Tuning a minibinder against an actinomycete PIN domain

The target was a PIN domain-containing protein from Actinomycetes. Its site was a largely hydrophobic surface of helices and adjoining loops, with polar and acidic residues at the edges. The binder was a 70-residue miniprotein. Every structure and binding outcome here was computed, with nothing measured at the bench.

Target sequence: MIDEATAVVFDVNVYLDYILGDDGSWPLLPDVPPTTDNASADAVALAFSARFRLYCSPHILRNVARVMRLTGHTEATIEAFCAAVVEMCEFSGGGVIEPTTRDHGVRDFEDNAIVSLARDPAVDALIIVTSDADLLDLGPAWHGRLIMRPRAFVRRVVAP

Starting binder: RRRFFDFDFRDYNERAIRLFFKFFLIFLLYYSEKAEEYGDDDDDAREEYEDVLDVFEYYVGRYEEYLREQ

In silico complex, binder last:
Amino acid sequence: MIDEATAVVFDVNVYLDYILGDDGSWPLLPDVPPTTDNASADAVALAFSARFRLYCSPHILRNVARVMRLTGHTEATIEAFCAAVVEMCEFSGGGVIEPTTRDHGVRDFEDNAIVSLARDPAVDALIIVTSDADLLDLGPAWHGRLIMRPRAFVRRVVAP
Amino acid sequence: RRRFFDFDFRDYNERAIRLFFKFFLIFLLYYSEKAEEYGDDDDDAREEYEDVLDVFEYYVGRYEEYLREQ
């Protein structure tokens, strides 16, 4: 199902779970089976292998940076992380896209930014990966797109 | 919990390897900064840094072995 032509969007919380760690975990590996307690970190590690096209937006990067700053990361670390995310998206065959139109159905500003990216014609993401309950409540299918938690996503990527 | 995988750098192109180490260095920088900021007053911060450094050195060692085998 998921292959290198599949366009995917990660919600802000995926990147935050990766960089901030959950349960003292932090991700290490570029091509993993699901072997950590941090499924978001596993999802990011799978992007290192270009198994799918990862798309991001300036909005997502700004929110990751904002939360990193609030949690005590230095500007140097924040800039390095955001640059690495951009490089990863480009390596995967995706990229950083500013959506051209706003979704009219999703009211929450942060959720709207995610679904607007996924629907953008330059992206047309099949999968939105998120831990956010409000986004997950839109689906599992929303306008022909799958919305799923990181663990479910990792399992689909590594499944035979 | 952290896990160390036995993997083969031969399975990855050079750009993927560089991305891996780039992200790893970002984590190492952050934990180094925490350990310096809290110093002797926070053994947990120092232990976290030492744990991350141990894993980093493991992967660097594996990469050096890979390069020798080219």
């Amino acid at each position: 199902m998921i292959d290198e032509a599949t366009a995917v969007v990660f919600d802000v919380n995926v990147y935050l779970d990766y960089i901030l760690g959950d349960d003292g975990s932090w991700p290490l590996l570029p091509d993993v089976p699901p072997t950590t307690d941090n499924a978001s970190a596993d999802a990011v590690a799978l992007a290192f292998s270009a198994r799918f096209r990862l798309y991001c937006s300036p909005h997502i990067l700004r929110n990751v940076a904002r939360v990193m700053r609030l949690t005590g990361h230095t500007e140097a670390t924040i800039e390095a992380f955001c640059a690495a995310v951009v490089e990863m998206c480009e390596f995967s065959g995706g990229g950083v896209i500013e959506p051209t139109t706003r979704d009219h159905g999703v009211r929450d500003f942060e959720d709207n930014a995610i679904v607007s990216l996924a629907r953008d014609p330059a992206v047309d993401a099949l999968i939105i990966v998120t831990s956010d309950a409000d986004l997950l409540d839109l689906g599992p299918a929303w306008h022909g797109r799958l919305i799923m938690r990181p663990r479910a996503f990792v399992r689909r990527v590594v499944a035979p | 919990r952290r896990r160390f995988f036995d993997f083969d750098f031969r399975d990855y192109n050079e750009r993927a390897i560089r991305l891996f180490f780039k992200f790893f260095l970002i984590f190492l920088l952050y934990y180094s900064e925490k350990a310096e900021e809290y110093g002797d007053d926070d053994d947990d911060a120092r232990e976290e840094y030492e744990d991350v450094l141990d894993v980093f050195e493991y992967y660097v060692g594996r990469y050096e072995e890979y390069l020798r085998e080219q």

The binder's first helix lay across the site, and its N-terminal loop ran along the target's L28 to T35. Each trial was compared with the baseline, the best design up to that point.

Trial 1, R3Y, put an aromatic ring in place of a binder loop arginine that rested on target T35. Predicted binding was reduced, and the complex could not be modelled reliably. The lost charge may have mattered, since this target loop is acidic.

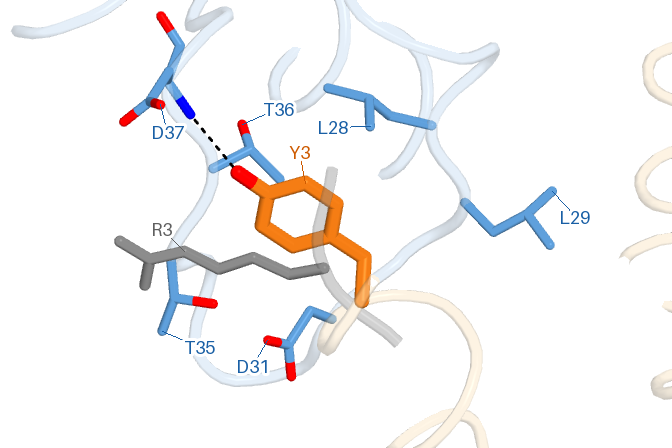
R3Y near target D31, T35 and D37, with the old side chain gray, the new one orange and target residues blue. These views use one predicted model apiece and draw its polar contacts as dashes; the text goes by what most predictions agree on, which may be fewer bonds.

Trial 2 made E33L in the binder's first helix, where the glutamate lay against target T74. The swap was expected to hurt, and the binder's placement became uncertain. Leucine cannot hydrogen-bond through its side chain, so it probably suited this threonine-lined edge poorly.

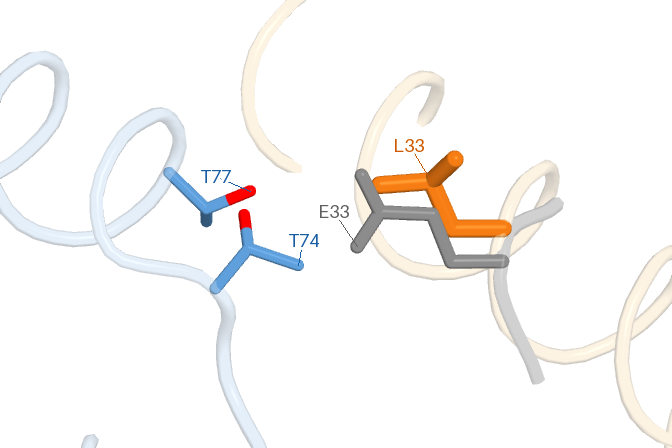
E33L beside target T74 and T77.

In trial 3, R2T shortened a binder loop residue that only grazed target W26. The variant underperformed in silico and gave no dependable binding mode. So faint a contact hardly explained the loss.

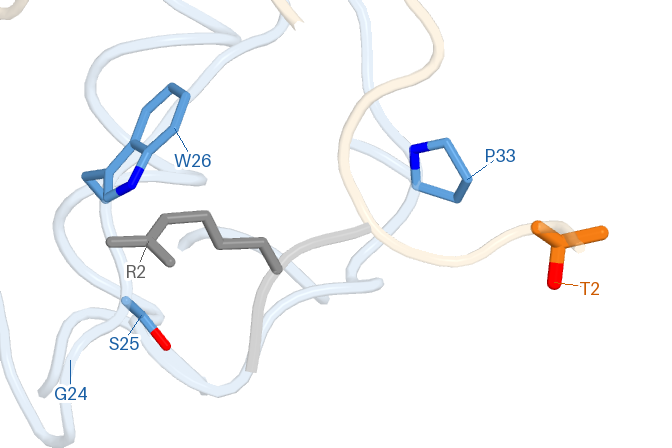
R2T, laid onto the earlier design's pose, near target G24, S25 and W26.

Trial 4 tried R2I at the same position beside target W26. It was inferior by the score, again with an uncertain pose. Both a polar and a nonpolar branched residue had fallen short, suggesting that arginine's reach or charge was useful.

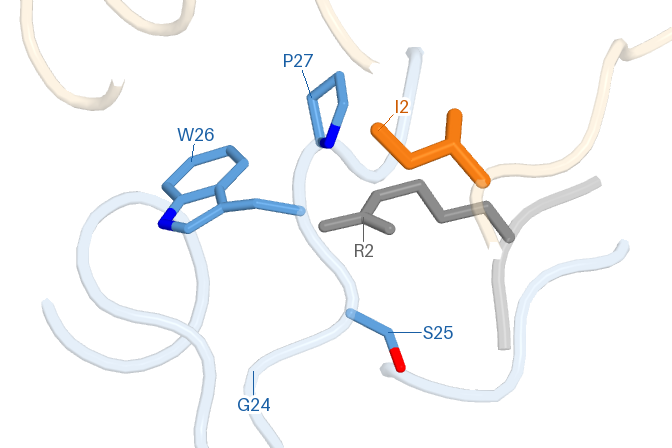
R2I near target G24, S25, W26 and P27.

Trial 5, Y12I, replaced a binder loop tyrosine that sat on target P30. Predicted binding was essentially unchanged, and the baseline kept its tyrosine. Isoleucine still covered P30, while binder F5 picked up target L28. Either side chain apparently offered the proline enough nonpolar surface.

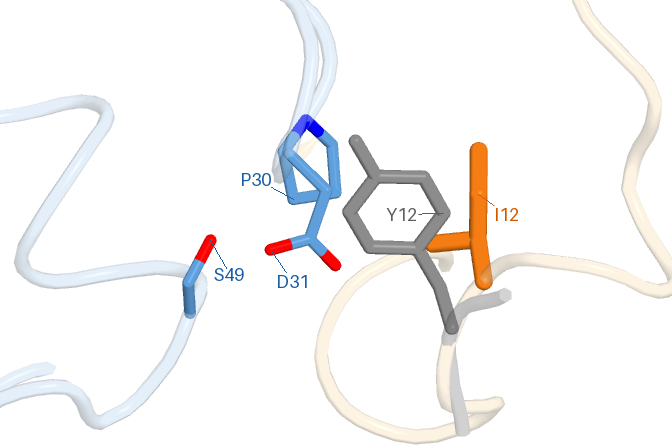
Y12I beside target P30, D31 and S49.

Trial 6 was F24L, at a ring in the binder's first helix that leaned on target W26. It was expected to reduce affinity and left no trustworthy model of the complex. Leucine probably could not match the broad face that phenylalanine presented to the tryptophan.

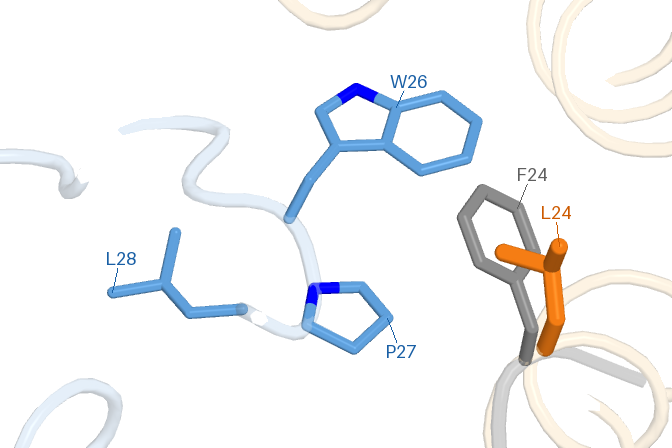
F24L beside target W26, P27 and L28.

In trial 7, F23L changed the binder residue nestled among target Y18, F48, F81, A84 and M88. Predicted binding fell, and the binder found no well-defined position. The smaller side chain likely left this hydrophobic pocket underfilled.

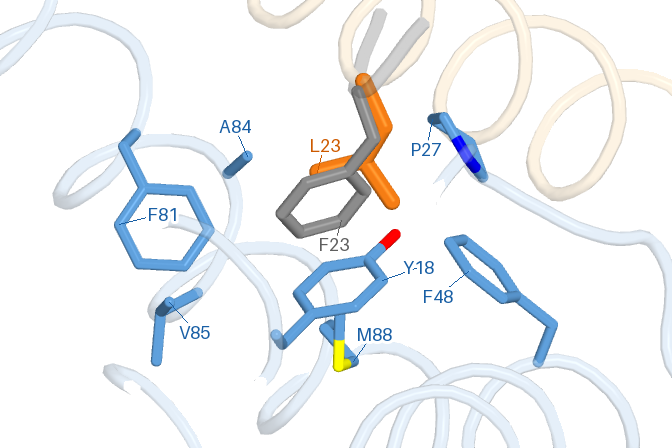
F23L among target Y18, F48, F81, A84 and M88.

Trial 8, L29I, altered a leucine in the binder's first helix that just brushed target T77. This swap was expected to hurt, and the docking was unreliable. The contacts offered little explanation, although branching at the beta carbon can be awkward in a helix.

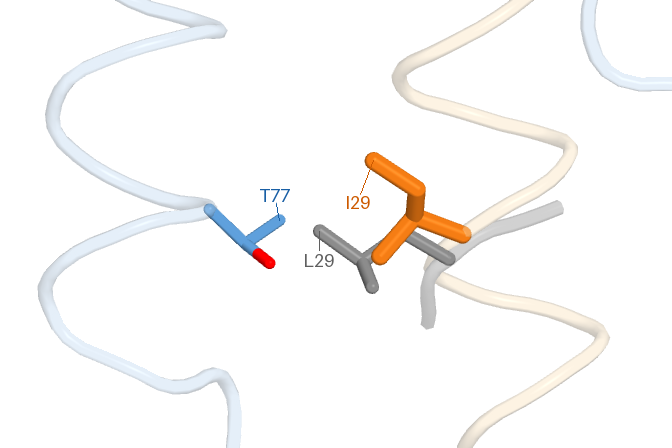
Binder L29I beside target T77.

Trial 9 made A16T early in the binder's first helix, where alanine touched target F91. Predicted binding was improved, and the variant became the baseline. The threonine lay against target P30 and F48 and formed a hydrogen bond to the F48 backbone. Binder L19 also reached F48, while binder N13 lost F91. Threonine probably suited the spot by providing both a methyl group for packing and a hydroxyl for the backbone.

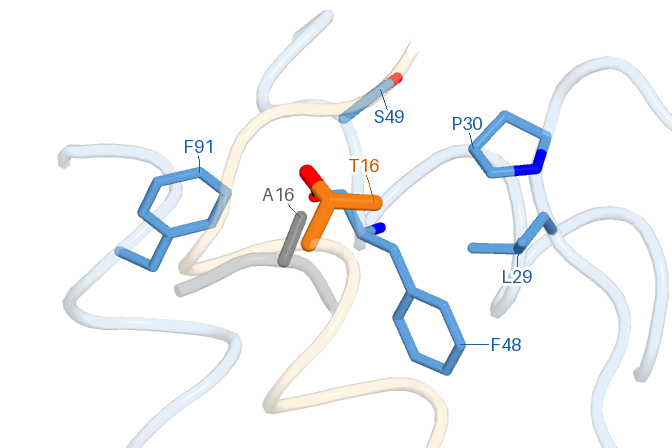
A16T near target P30, F48 and F91.

Trial 10, E48Q, neutralized a glutamate in the binder's second helix that had no consistent contact with the target. It outperformed the baseline in silico and was carried forward alongside T16. The glutamine only skimmed target D22 and G24. Elsewhere, binder F20 gained target F48 and binder Y59 gained target L29, while binder R3 lost a contact with W26. Relief of charge repulsion near D22 was a plausible reason for the gain.

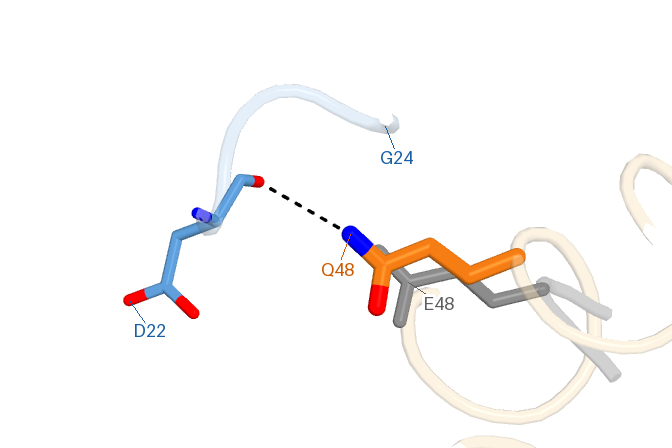
Binder E48Q near target D22 and G24.

Trial 11, E33D, shortened the binder glutamate, which by then rested on target T74 and hydrogen-bonded to both T74 and T77. The result was inferior by the score. Aspartate lost those bonds and scarcely reached T74. Binder K22 also came off target A84, though binder N13 regained F91. Taken with E33L, this suggested that the position needed both a polar tip and the length to deliver it.

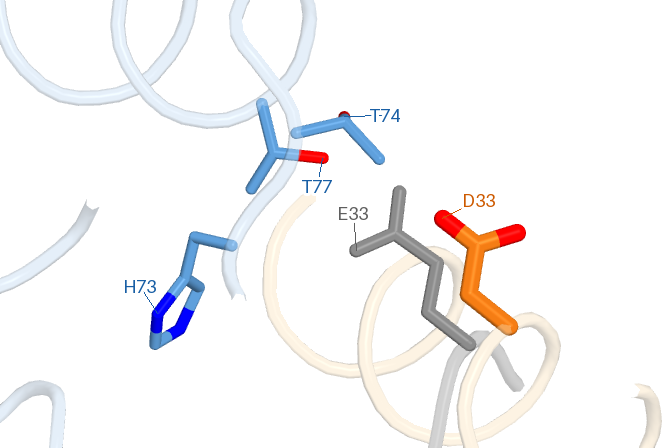
E33D near target H73, T74 and T77.

Trial 12, T16A, restored alanine where the binder's threonine had engaged target P30 and F48, including the F48 backbone. The reversal was expected to reduce affinity sharply, and no reliable pose remained. This supported the idea that threonine's packing and hydrogen bond helped seat the helix, even with Q48 present in the binder.

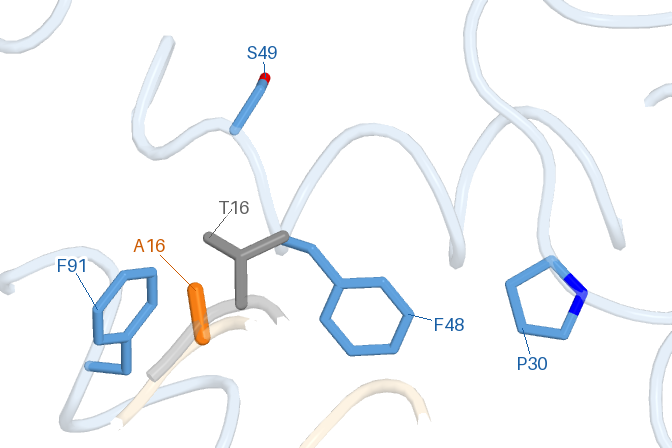
T16A near target P30, F48 and F91.

In trial 13, F9M exchanged a binder loop phenylalanine lying on target L29 for a flexible chain. It underperformed by a wide margin in silico. Methionine kept no stable contact with the target, and binder Y59 lost target L29 too. The rigid ring may have organized a small hydrophobic cluster around that leucine.

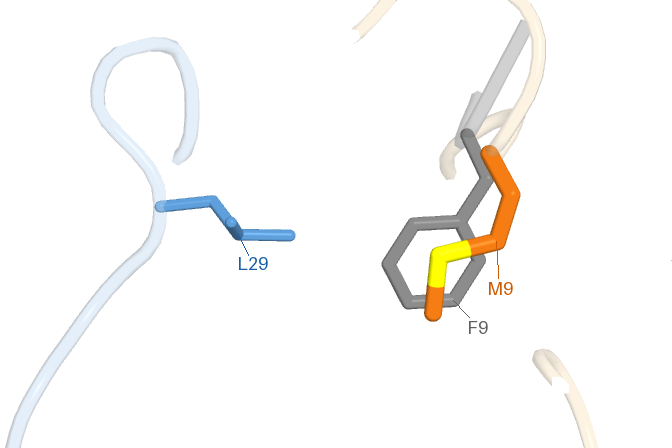
F9M beside target L29.

Trial 14 was L19M, at a leucine in the binder's first helix that contacted target F48, E87, M88 and F91. Predicted binding was greatly reduced. Methionine kept the first three partners but missed F91, and binder F24 slipped off target W26. Leucine's branched shape perhaps spanned this patch better and kept the helix in register.

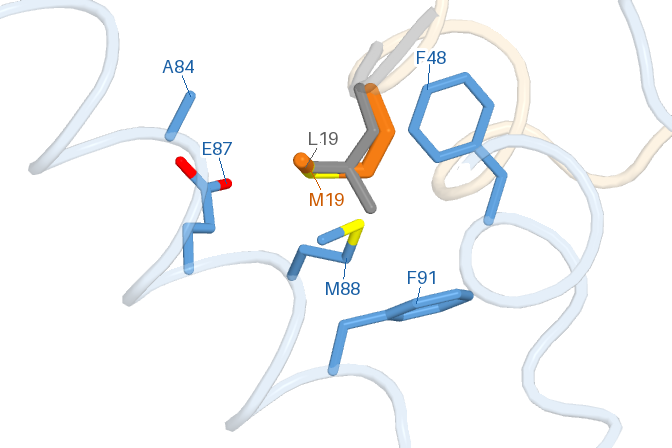
L19M among target F48, E87, M88 and F91.

Trial 15, Q48G, removed the binder side chain that lightly touched target D22 and G24. The variant was far inferior by the score, with no convincing placement. Such slight contacts did not account for this, but glycine may have destabilized the second helix. Lacking a negative charge was evidently not enough.

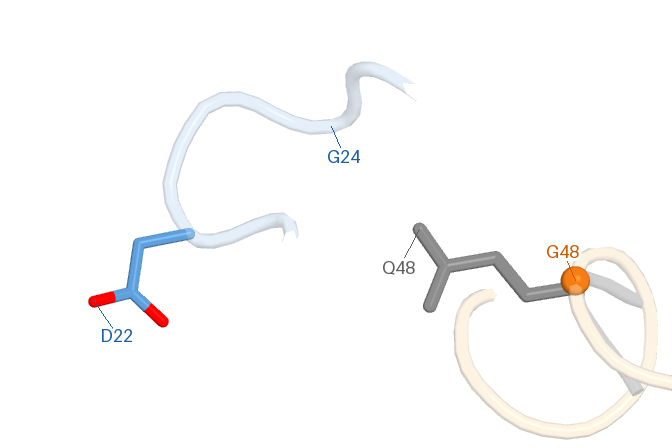
Binder Q48G near target D22 and G24.

Trial 16, F23Y, added a hydroxyl to the binder ring enclosed by target Y18, P27, F48, F81, A84, V85 and M88. It was expected to hurt badly, and the pose could no longer be trusted. The hydroxyl probably crowded the pocket or was buried without a partner. With leucine also disfavored, the pocket appeared closely matched to phenylalanine.

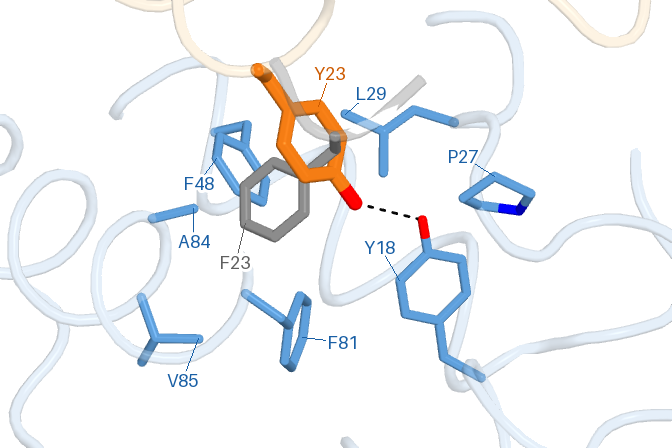
F23Y among target Y18, P27, F48, F81 and V85.

In trial 17, Y30V trimmed a tyrosine in the binder's first helix that lay against target H73. The swap was expected to enhance affinity and was kept. Valine held on to H73 and added target I19. Binder E33 gained packing and a hydrogen bond with H73, and binder F5 gained target L28, while binder Y59 lost target L29. A compact hydrophobic residue likely let this end of the helix settle more snugly.

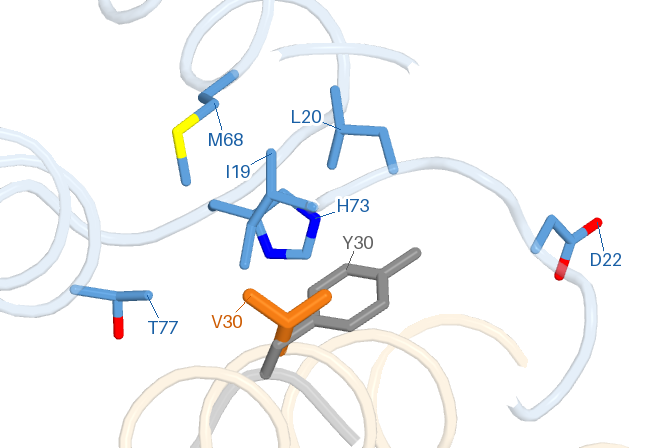
Y30V near target I19, M68 and H73.

The best design overall carried A16T/Y30V/E48Q. Its predicted binding was greatly improved over the start, and its interface was modelled with confidence.

Final binder: RRRFFDFDFRDYNERTIRLFFKFFLIFLLVYSEKAEEYGDDDDDAREQYEDVLDVFEYYVGRYEEYLREQ

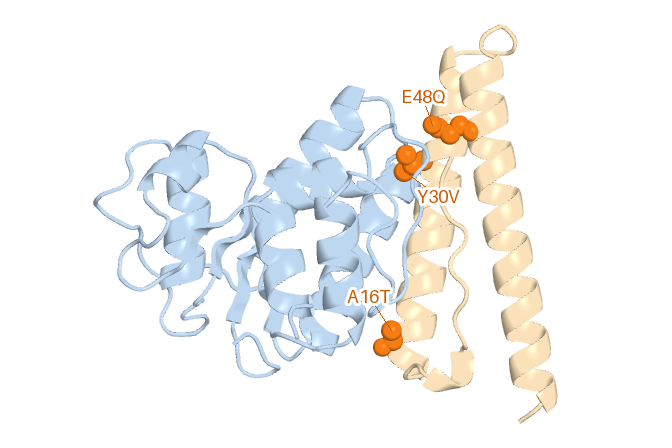
The whole final complex, with the target pale blue, the binder pale orange and the side chains that differ from the start as orange spheres.

The predictions favored a hydrophobic helix face with carefully sized side chains. At its center, binder F23 filled the pocket around target Y18, F48, F81 and M88. Binder L19 bridged target F48 and F91, and binder F24 covered target W26. Binder F20, I26 and F27 extended this face in the model, although they were never varied. Smaller residues did well on either side, with binder T16 bonding to the target's F48 backbone and binder V30 fitting against target I19 and H73.

At the edges, the predictions favored a full-length glutamate at binder position 33 for target H73, T74 and T77, and a neutral glutamine at binder position 48 near target D22. In the binder's loop, they favored keeping R2, R3 and F9, while position 12 accepted tyrosine or isoleucine. The swaps to avoid were those that shrank the central rings, added a hydroxyl at 23, substituted methionine at 9 or 19, or put glycine at 48. Even the lightly touching binder L29 was best left alone, so a sparse contact was no guarantee that a position was free to change.